# Mutating a nanobody against ClpS

The target is bacterial ClpS, an adapter protein of the ATP-dependent Clp protease, and the binder is a 119-residue nanobody.

Target sequence: MSGLKDSGVMETTREKQKQALKPPRKYKVILNNDDYTPMDFVIEVLMKFFNMDSERATDVMYRVHHEGRAVCGIYPADIAYTKVEQVNRFARDNEHPLLCSCEQE

Starting nanobody: QVQLVESGGGLVQAGGSLRLSCAASGSISGITSMGWYRQAPGKQRELVATIYSNGRILYADSVKGRFTISRDNAKNTVYLQMNSLKPEDTAVYYCRHTYGYWSDRVDYWGQGTQVTVSS

This is the structural model for those sequences.
Amino acid sequence: MSGLKDSGVMETTREKQKQALKPPRKYKVILNNDDYTPMDFVIEVLMKFFNMDSERATDVMYRVHHEGRAVCGIYPADIAYTKVEQVNRFARDNEHPLLCSCEQE
Amino acid sequence: QVQLVESGGGLVQAGGSLRLSCAASGSISGITSMGWYRQAPGKQRELVATIYSNGRILYADSVKGRFTISRDNAKNTVYLQMNSLKPEDTAVYYCRHTYGYWSDRVDYWGQGTQVTVSS
Repeated sequence: MSGLKDSGVMETTREKQKQALKPPRKYKVILNNDDYTPMDFVIEVLMKFFNMDSERATDVMYRVHHEGRAVCGIYPADIAYTKVEQVNRFARDNEHPLLCSCEQE
Repeated sequence: QVQLVESGGGLVQAGGSLRLSCAASGSISGITSMGWYRQAPGKQRELVATIYSNGRILYADSVKGRFTISRDNAKNTVYLQMNSLKPEDTAVYYCRHTYGYWSDRVDYWGQGTQVTVSS
């Protein structure tokens, strides 16, 4: 019953309590760099799908270029998956290899 | 192979207008987009406006409603009509064309034209 005596049980109980108290899971939506997608198209994606103004979109575009990837936003799972699908569809419809992905925060 | 020449820059009073032109050499095929970027001292080059081959147009938020991008395909020329100019529009303006897709993508930049807006 003490934390150490029942460390397996205490740890399990605290893990269940931590899960019950956690806010809903959030996902980072990420753009990944490639050598072929034009920078104006990346800026368009950031403005259209992530509600960025042009100055912020340009900054994030440069971060994608220089760091290989950048987080574009953090959303609940269903919104994150939808944005990934929409961005990748939009890129392929415009014949660009730009890859949007998501990962749990 | 492709050369871009900007013209139309200069000094103008706040509230005034300028029209930038960018002519491309020779016959142009395979254009994906044409556009304008600008760079103020100490800042990164930023998008101003882009027109895609399918007619989609993108504007920077800071210029929406004041600037209009257009093109004349017969003259291989892209234009930027700049109205209601503000001192914060002061920058070197660069024309850019993108040709091709994926591994065939090529970008060309003009040498830039200075726009100075006095208060």

All structures and binding effects here come from computational prediction, not measurement. Numbering is sequential along each chain and follows no antibody scheme.

The starting nanobody sits over the acidic target residues D40 and E44. Its S33, T50 and R96 meet D40, its R56 pairs with E44, and its Y52 touches both. Its framework covers target M39 and I43, while CDR3 reaches target D35–P38 and E95–P97. Each step mutates the parent sequence, the best design so far.

## Step 1: Y101T

Q: Is Y101T a gain or a loss for predicted binding?

A: Seemingly a loss. In CDR3, Y101 rests against target E95, and with threonine there is no reliable placement of the binder. The shorter side chain may not reach. The parent sequence stays.

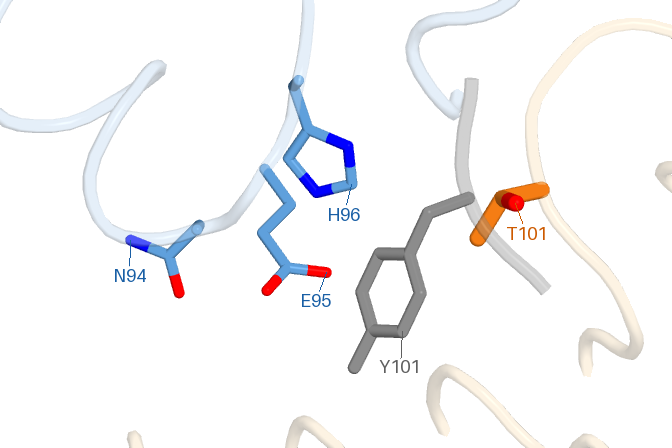
Y101T near target N94, E95 and H96, with the old side chain gray, the new one orange and target residues blue. Dashes in these pictures mark polar contacts in a single prediction; the text follows the consensus of the predictions, so the two can differ.

## Step 2: Y52H, R56L, Y101N, W102M

Q: Do these four mutations weaken or strengthen the modelled association?

A: They weaken it. Binder Y52 and R56 engage target E44, while binder Y101 and W102 lie against target E95. The variant has no dependable fit, and no single mutation can be blamed.

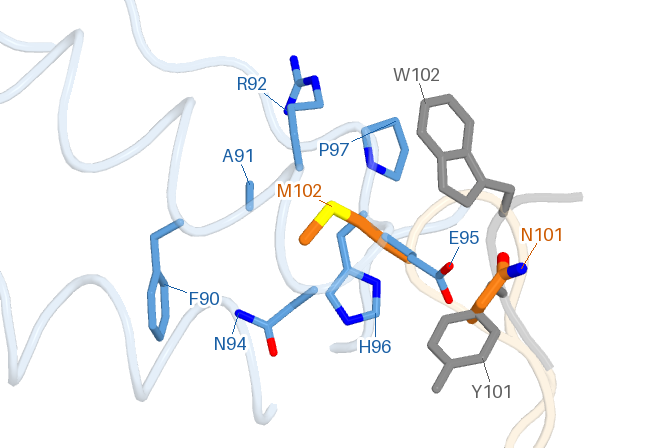
W102M and Y101N overlaid on the parent pose, near target E95, H96 and P97.

## Step 3: S33T, L58S, Y101V, R105S

Q: Is this variant expected to hold the target more tightly?

A: Seemingly not; its predicted grip loosens. The mutations alter the partners of target D40, M47, E95 and D35–P38, respectively. Three side chains shrink, possibly costing packing, but the new arrangement is uncertain.

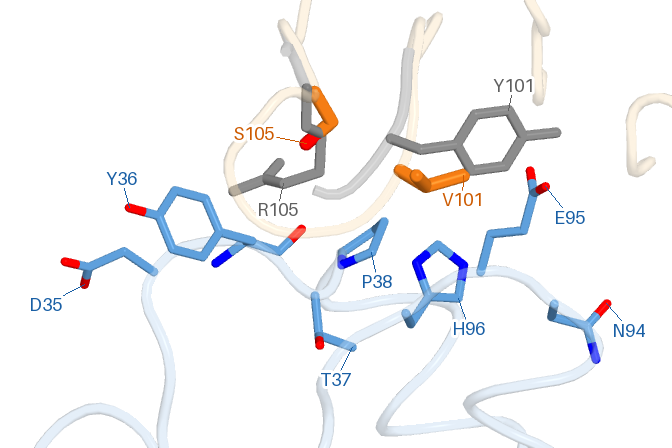
Y101V and R105S overlaid on the parent pose, near target D35–P38 and N94–H96.

## Step 4: R56G

Q: Would you call R56G a gain or a loss?

A: A predicted loss. In CDR2, R56 forms a salt bridge with target E44 and a hydrogen bond with target N94. Glycine has no side chain to supply either, which probably explains why no clear binding mode emerges.

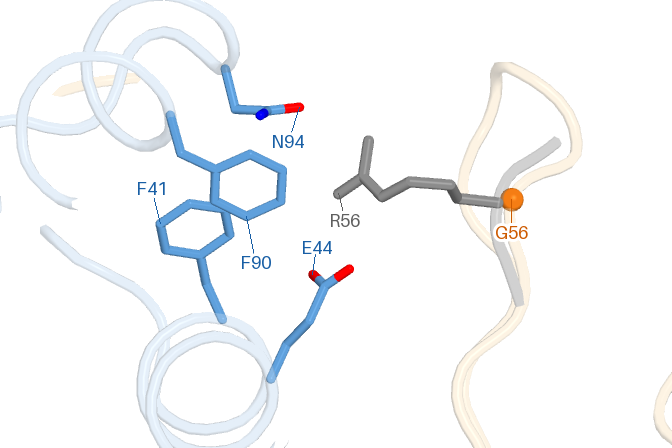
R56G overlaid on the parent pose, near target E44 and N94.

## Step 5: R105I

Q: Does R105I weaken or strengthen the computed association?

A: It weakens it. In CDR3, R105 hydrogen-bonds to the backbone of target D35 and Y36. Isoleucine's side chain cannot, a plausible cause, although its placement is unresolved. The starting design remains the parent sequence.

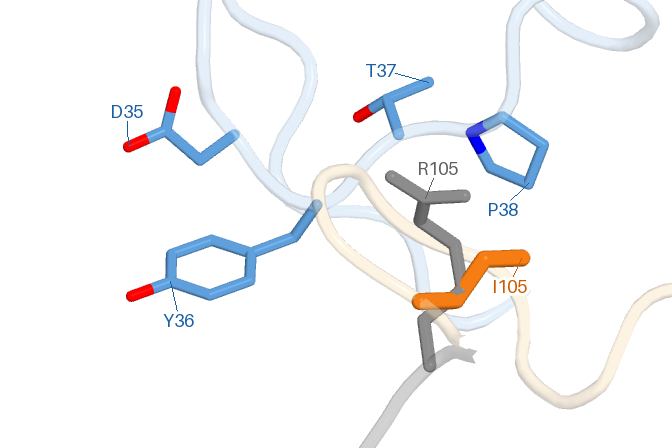
R105I overlaid on the parent pose, beside target D35–P38.

## Step 6: T98D

Q: Does the T98D variant hold on more tightly?

A: Seemingly yes, by a large predicted margin, and it becomes the parent sequence. In CDR3, T98 leans on target P38, whereas aspartate puts a negative charge near target D40. That should repel, so the local contacts do not explain the gain.

The whole binder shifts, however. Its Y37 trades a hydrogen bond with target D40's backbone for one with the side chain and meets target I43. Binder E46 reaches target E55, while binder Q44 and R45 leave target Y62. The benefit may come from this reseating.

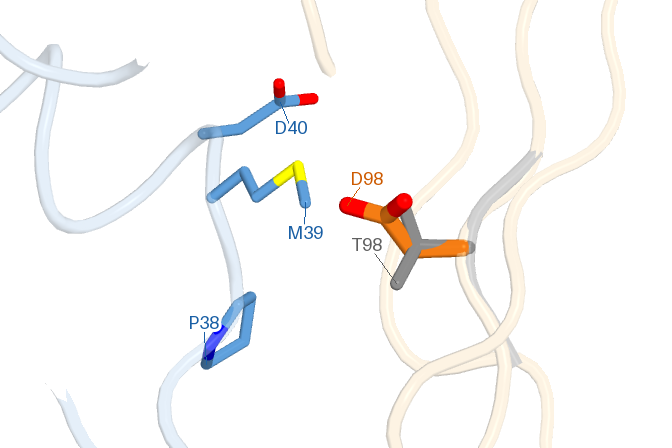
T98D near target P38, M39 and D40, with the old binder overlaid on the new pose.

## Step 7: Y52L, R56Q, Y101M, D104G

Q: Is this combination a gain or a loss for binding?

A: A large predicted loss, with no trustworthy docking. Binder Y52 and R56 both make polar contacts with target E44. Removing their hydroxyl and charge may matter most, though the two CDR3 mutations could contribute.

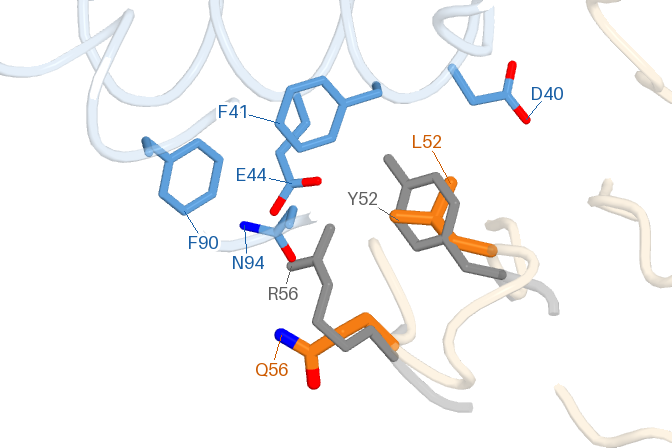
Y52L and R56Q overlaid on the parent pose, near target D40, E44 and N94.

## Step 8: L58G, D98S, G100D, R105F

Q: Do these mutations weaken or strengthen the modelled association?

A: They weaken it greatly. The binder gives up D98, the L58 side chain against target E44, and R105, now hydrogen-bonded to target N33 and H65. No settled structure emerges, and the effects cannot be separated.

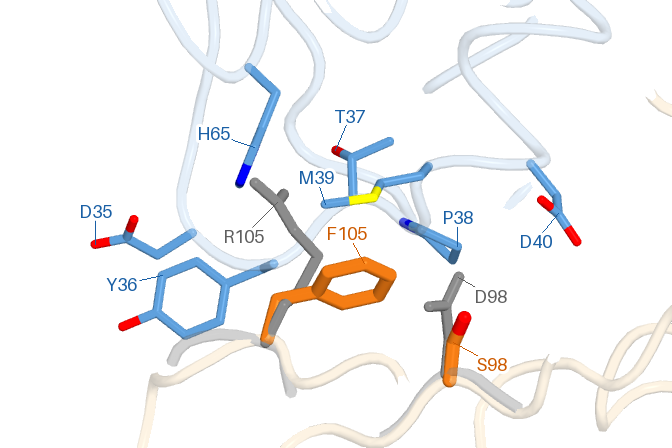
R105F and D98S overlaid on the parent pose, near target D35–D40 and H65.

## Step 9: D104R

Q: Does D104R give a tighter hold?

A: Seemingly not; the predicted grip loosens sharply. In CDR3, D104 lies near target D35, so reversing its charge might appear helpful. Yet the variant finds no convincing position, a result the contacts do not explain.

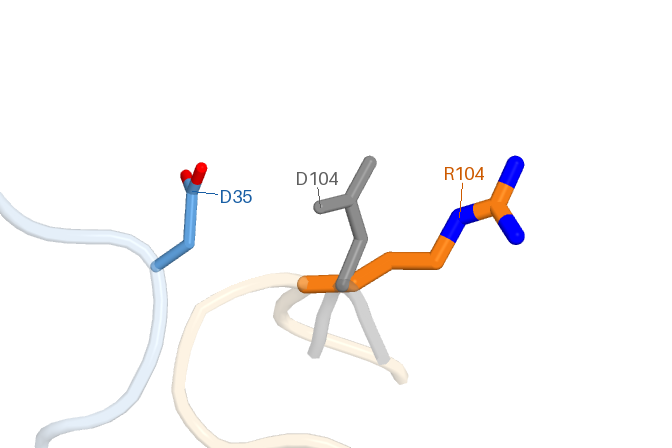
D104R overlaid on the parent pose, near target D35.

## Step 10: Y52K

Q: In your view, is Y52K a gain or a loss?

A: A predicted gain, and it joins T98D in the parent sequence. In CDR2, Y52 packs and hydrogen-bonds with target D40, F41 and E44. Lysine instead forms a salt bridge with D40, and its charge plausibly suits this acidic patch.

Meanwhile, binder W102 settles against target M39, M61 and H65, and binder Y37, T50 and R96 lose their polar bonds to target D40.

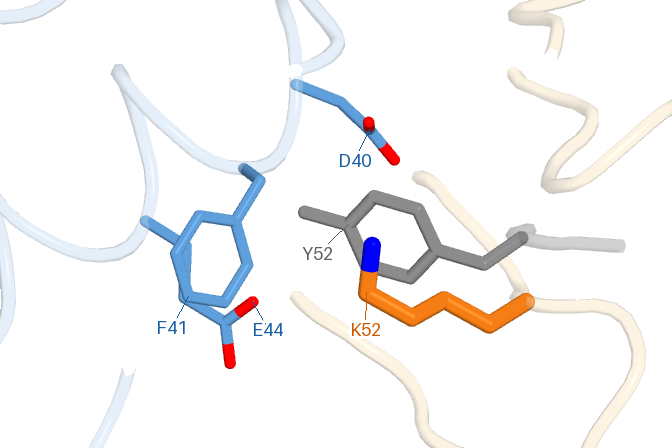
Y52K beside target D40, F41 and E44.

## Step 11: G30N, T50S, Y59V, Y101S

Q: Does this set weaken or strengthen the computed association?

A: It strengthens it, and all four mutations carry forward. In CDR2, S50 keeps threonine's contact with target D40 and adds a hydrogen bond. Binder position 30 makes no lasting contact, 59 still grazes target M47, and 101 eases away from target Y36. The new bond is a possible cause, but T50S is never tested alone.

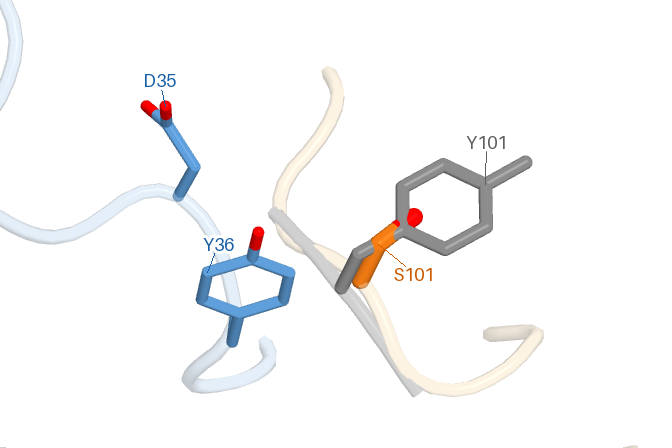
Y101S near target D35 and Y36.

## Step 12: S50K

Q: Does the S50K variant grip more tightly?

A: Seemingly not; its predicted hold is much looser. Binder S50 hydrogen-bonds to target D40, and with lysine the complex cannot be placed reliably. Despite its complementary charge, lysine may be too long for this spot.

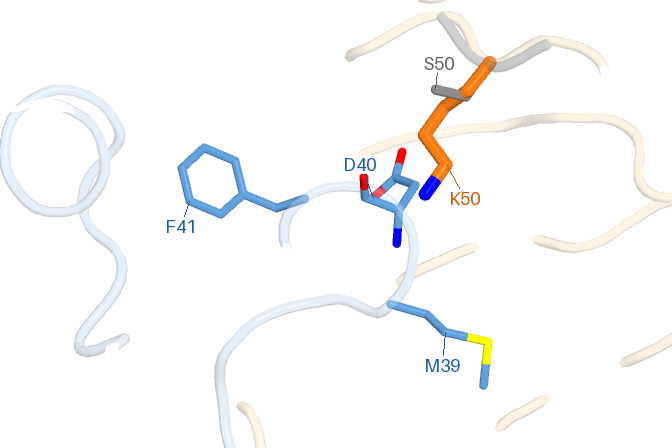
S50K overlaid on the parent pose, near target M39, D40 and F41.

## Step 13: K52R

Q: Is K52R a gain or a loss for predicted binding?

A: Seemingly neither; a wash. Binder K52 now bridges both target D40 and E44, and arginine does likewise. It adds packing against target F41, while binder R56 loses its bond to target N94. The shared charge appears to be what counts. K52 stays.

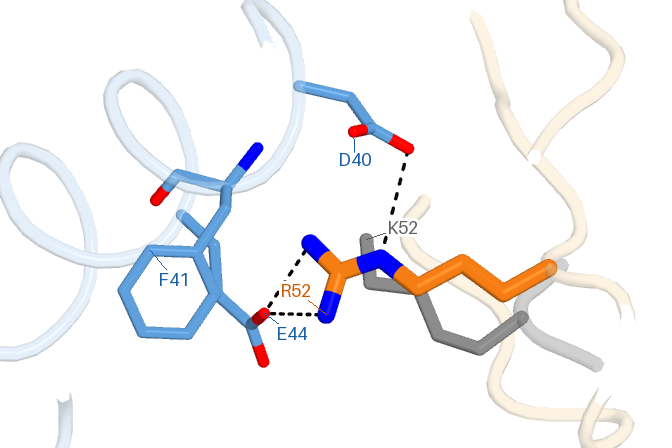
K52R beside target D40, F41 and E44.

## Step 14: K52Y, V59Y, D98T, S101P

Q: Do these mutations weaken or strengthen the modelled association?

A: They weaken it considerably. Three restore starting residues. Binder Y52 replaces the salt bridges to target D40 and E44 with hydrogen bonds and packing, and binder T98 only brushes target P38. Binder R96 regains its bridge to D40 but leaves target M39. Undoing two individually favorable mutations probably contributes, though P101 may too.

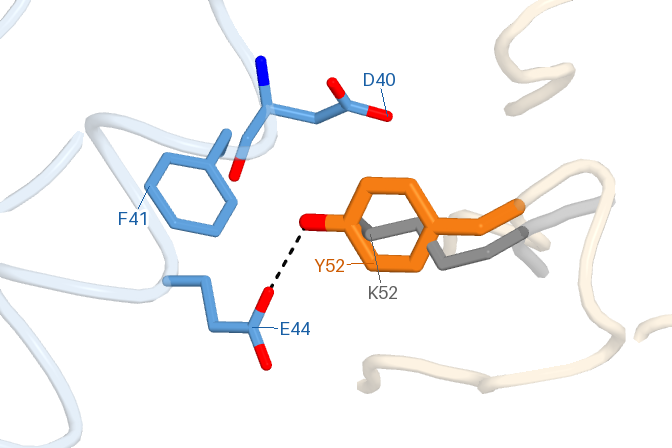
K52Y beside target D40, F41 and E44.

## Step 15: D104E

Q: Does D104E tighten the hold?

A: Seemingly not; the computed grip loosens. Neither acid at this CDR3 position touches the target consistently, and binder W102 even gains contact with target P38. The contacts leave this loss unexplained.

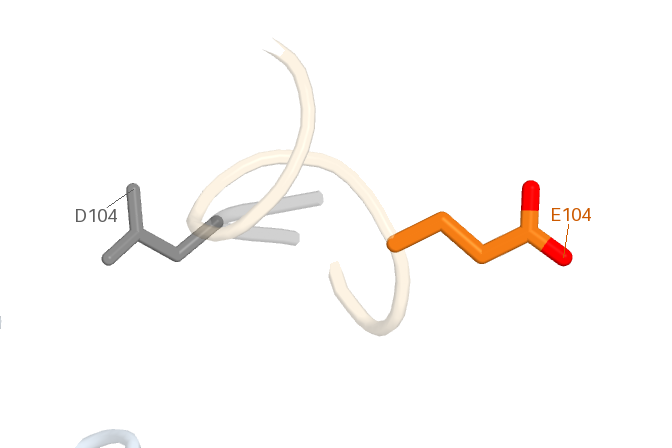
D104E with the old binder overlaid on the new pose and no target residue close enough to draw.

## Step 16: D98E

Q: Would you expect a gain or a loss from D98E?

A: A large predicted loss. Binder E98 still lies against target P38 and near D40, and adds a hydrogen bond to the backbone of target M39. Its extra length may position the charge less favorably, but the contacts do not settle this.

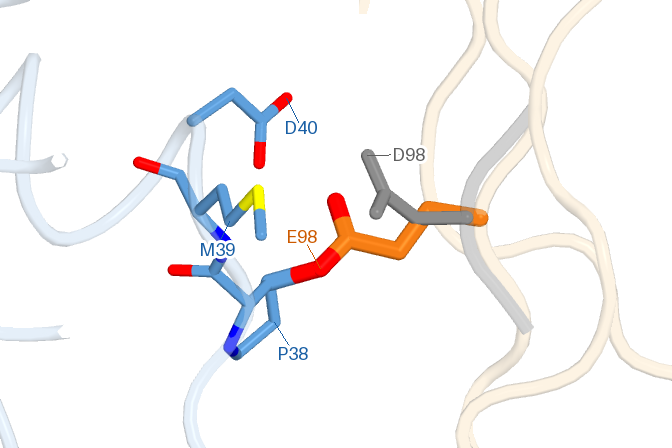
D98E near target P38, M39 and D40.

## The resulting design

The best design comes from step 11 and carries G30N, T50S, Y52K, Y59V, T98D and Y101S. Its predicted binding is far better than the start's, and its interface is modelled confidently.

Final nanobody: QVQLVESGGGLVQAGGSLRLSCAASGSISNITSMGWYRQAPGKQRELVASIKSNGRILVADSVKGRFTISRDNAKNTVYLQMNSLKPEDTAVYYCRHDYGSWSDRVDYWGQGTQVTVSS

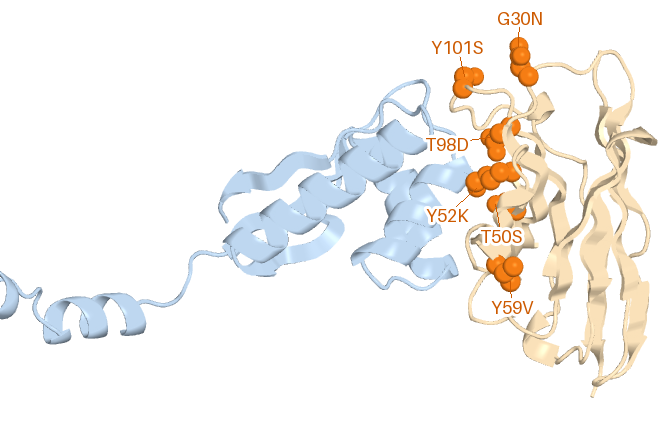
The final complex, with ClpS pale blue, the nanobody pale orange and mutated side chains as orange spheres.

## What ClpS wants from a binder

The predictions favor positive charges and small hydrogen-bond donors around target D40 and E44: lysine or arginine at binder position 52, arginine at 56, and serines at 33 and 50. Nonpolar packing surrounds them, with binder Y37 and L47 on target I43, binder L58 on target M47, and binder R96 and W109 on target M39.

In CDR3, they favor aspartate over threonine or glutamate at 98, and over arginine or glutamate at 104. They disfavor lysine at 50, removing the R56 side chain and, in the starting pose, isoleucine at 105 or threonine at 101. Opposite charge alone is an unreliable guide: it appears to help only where the side chain also fits.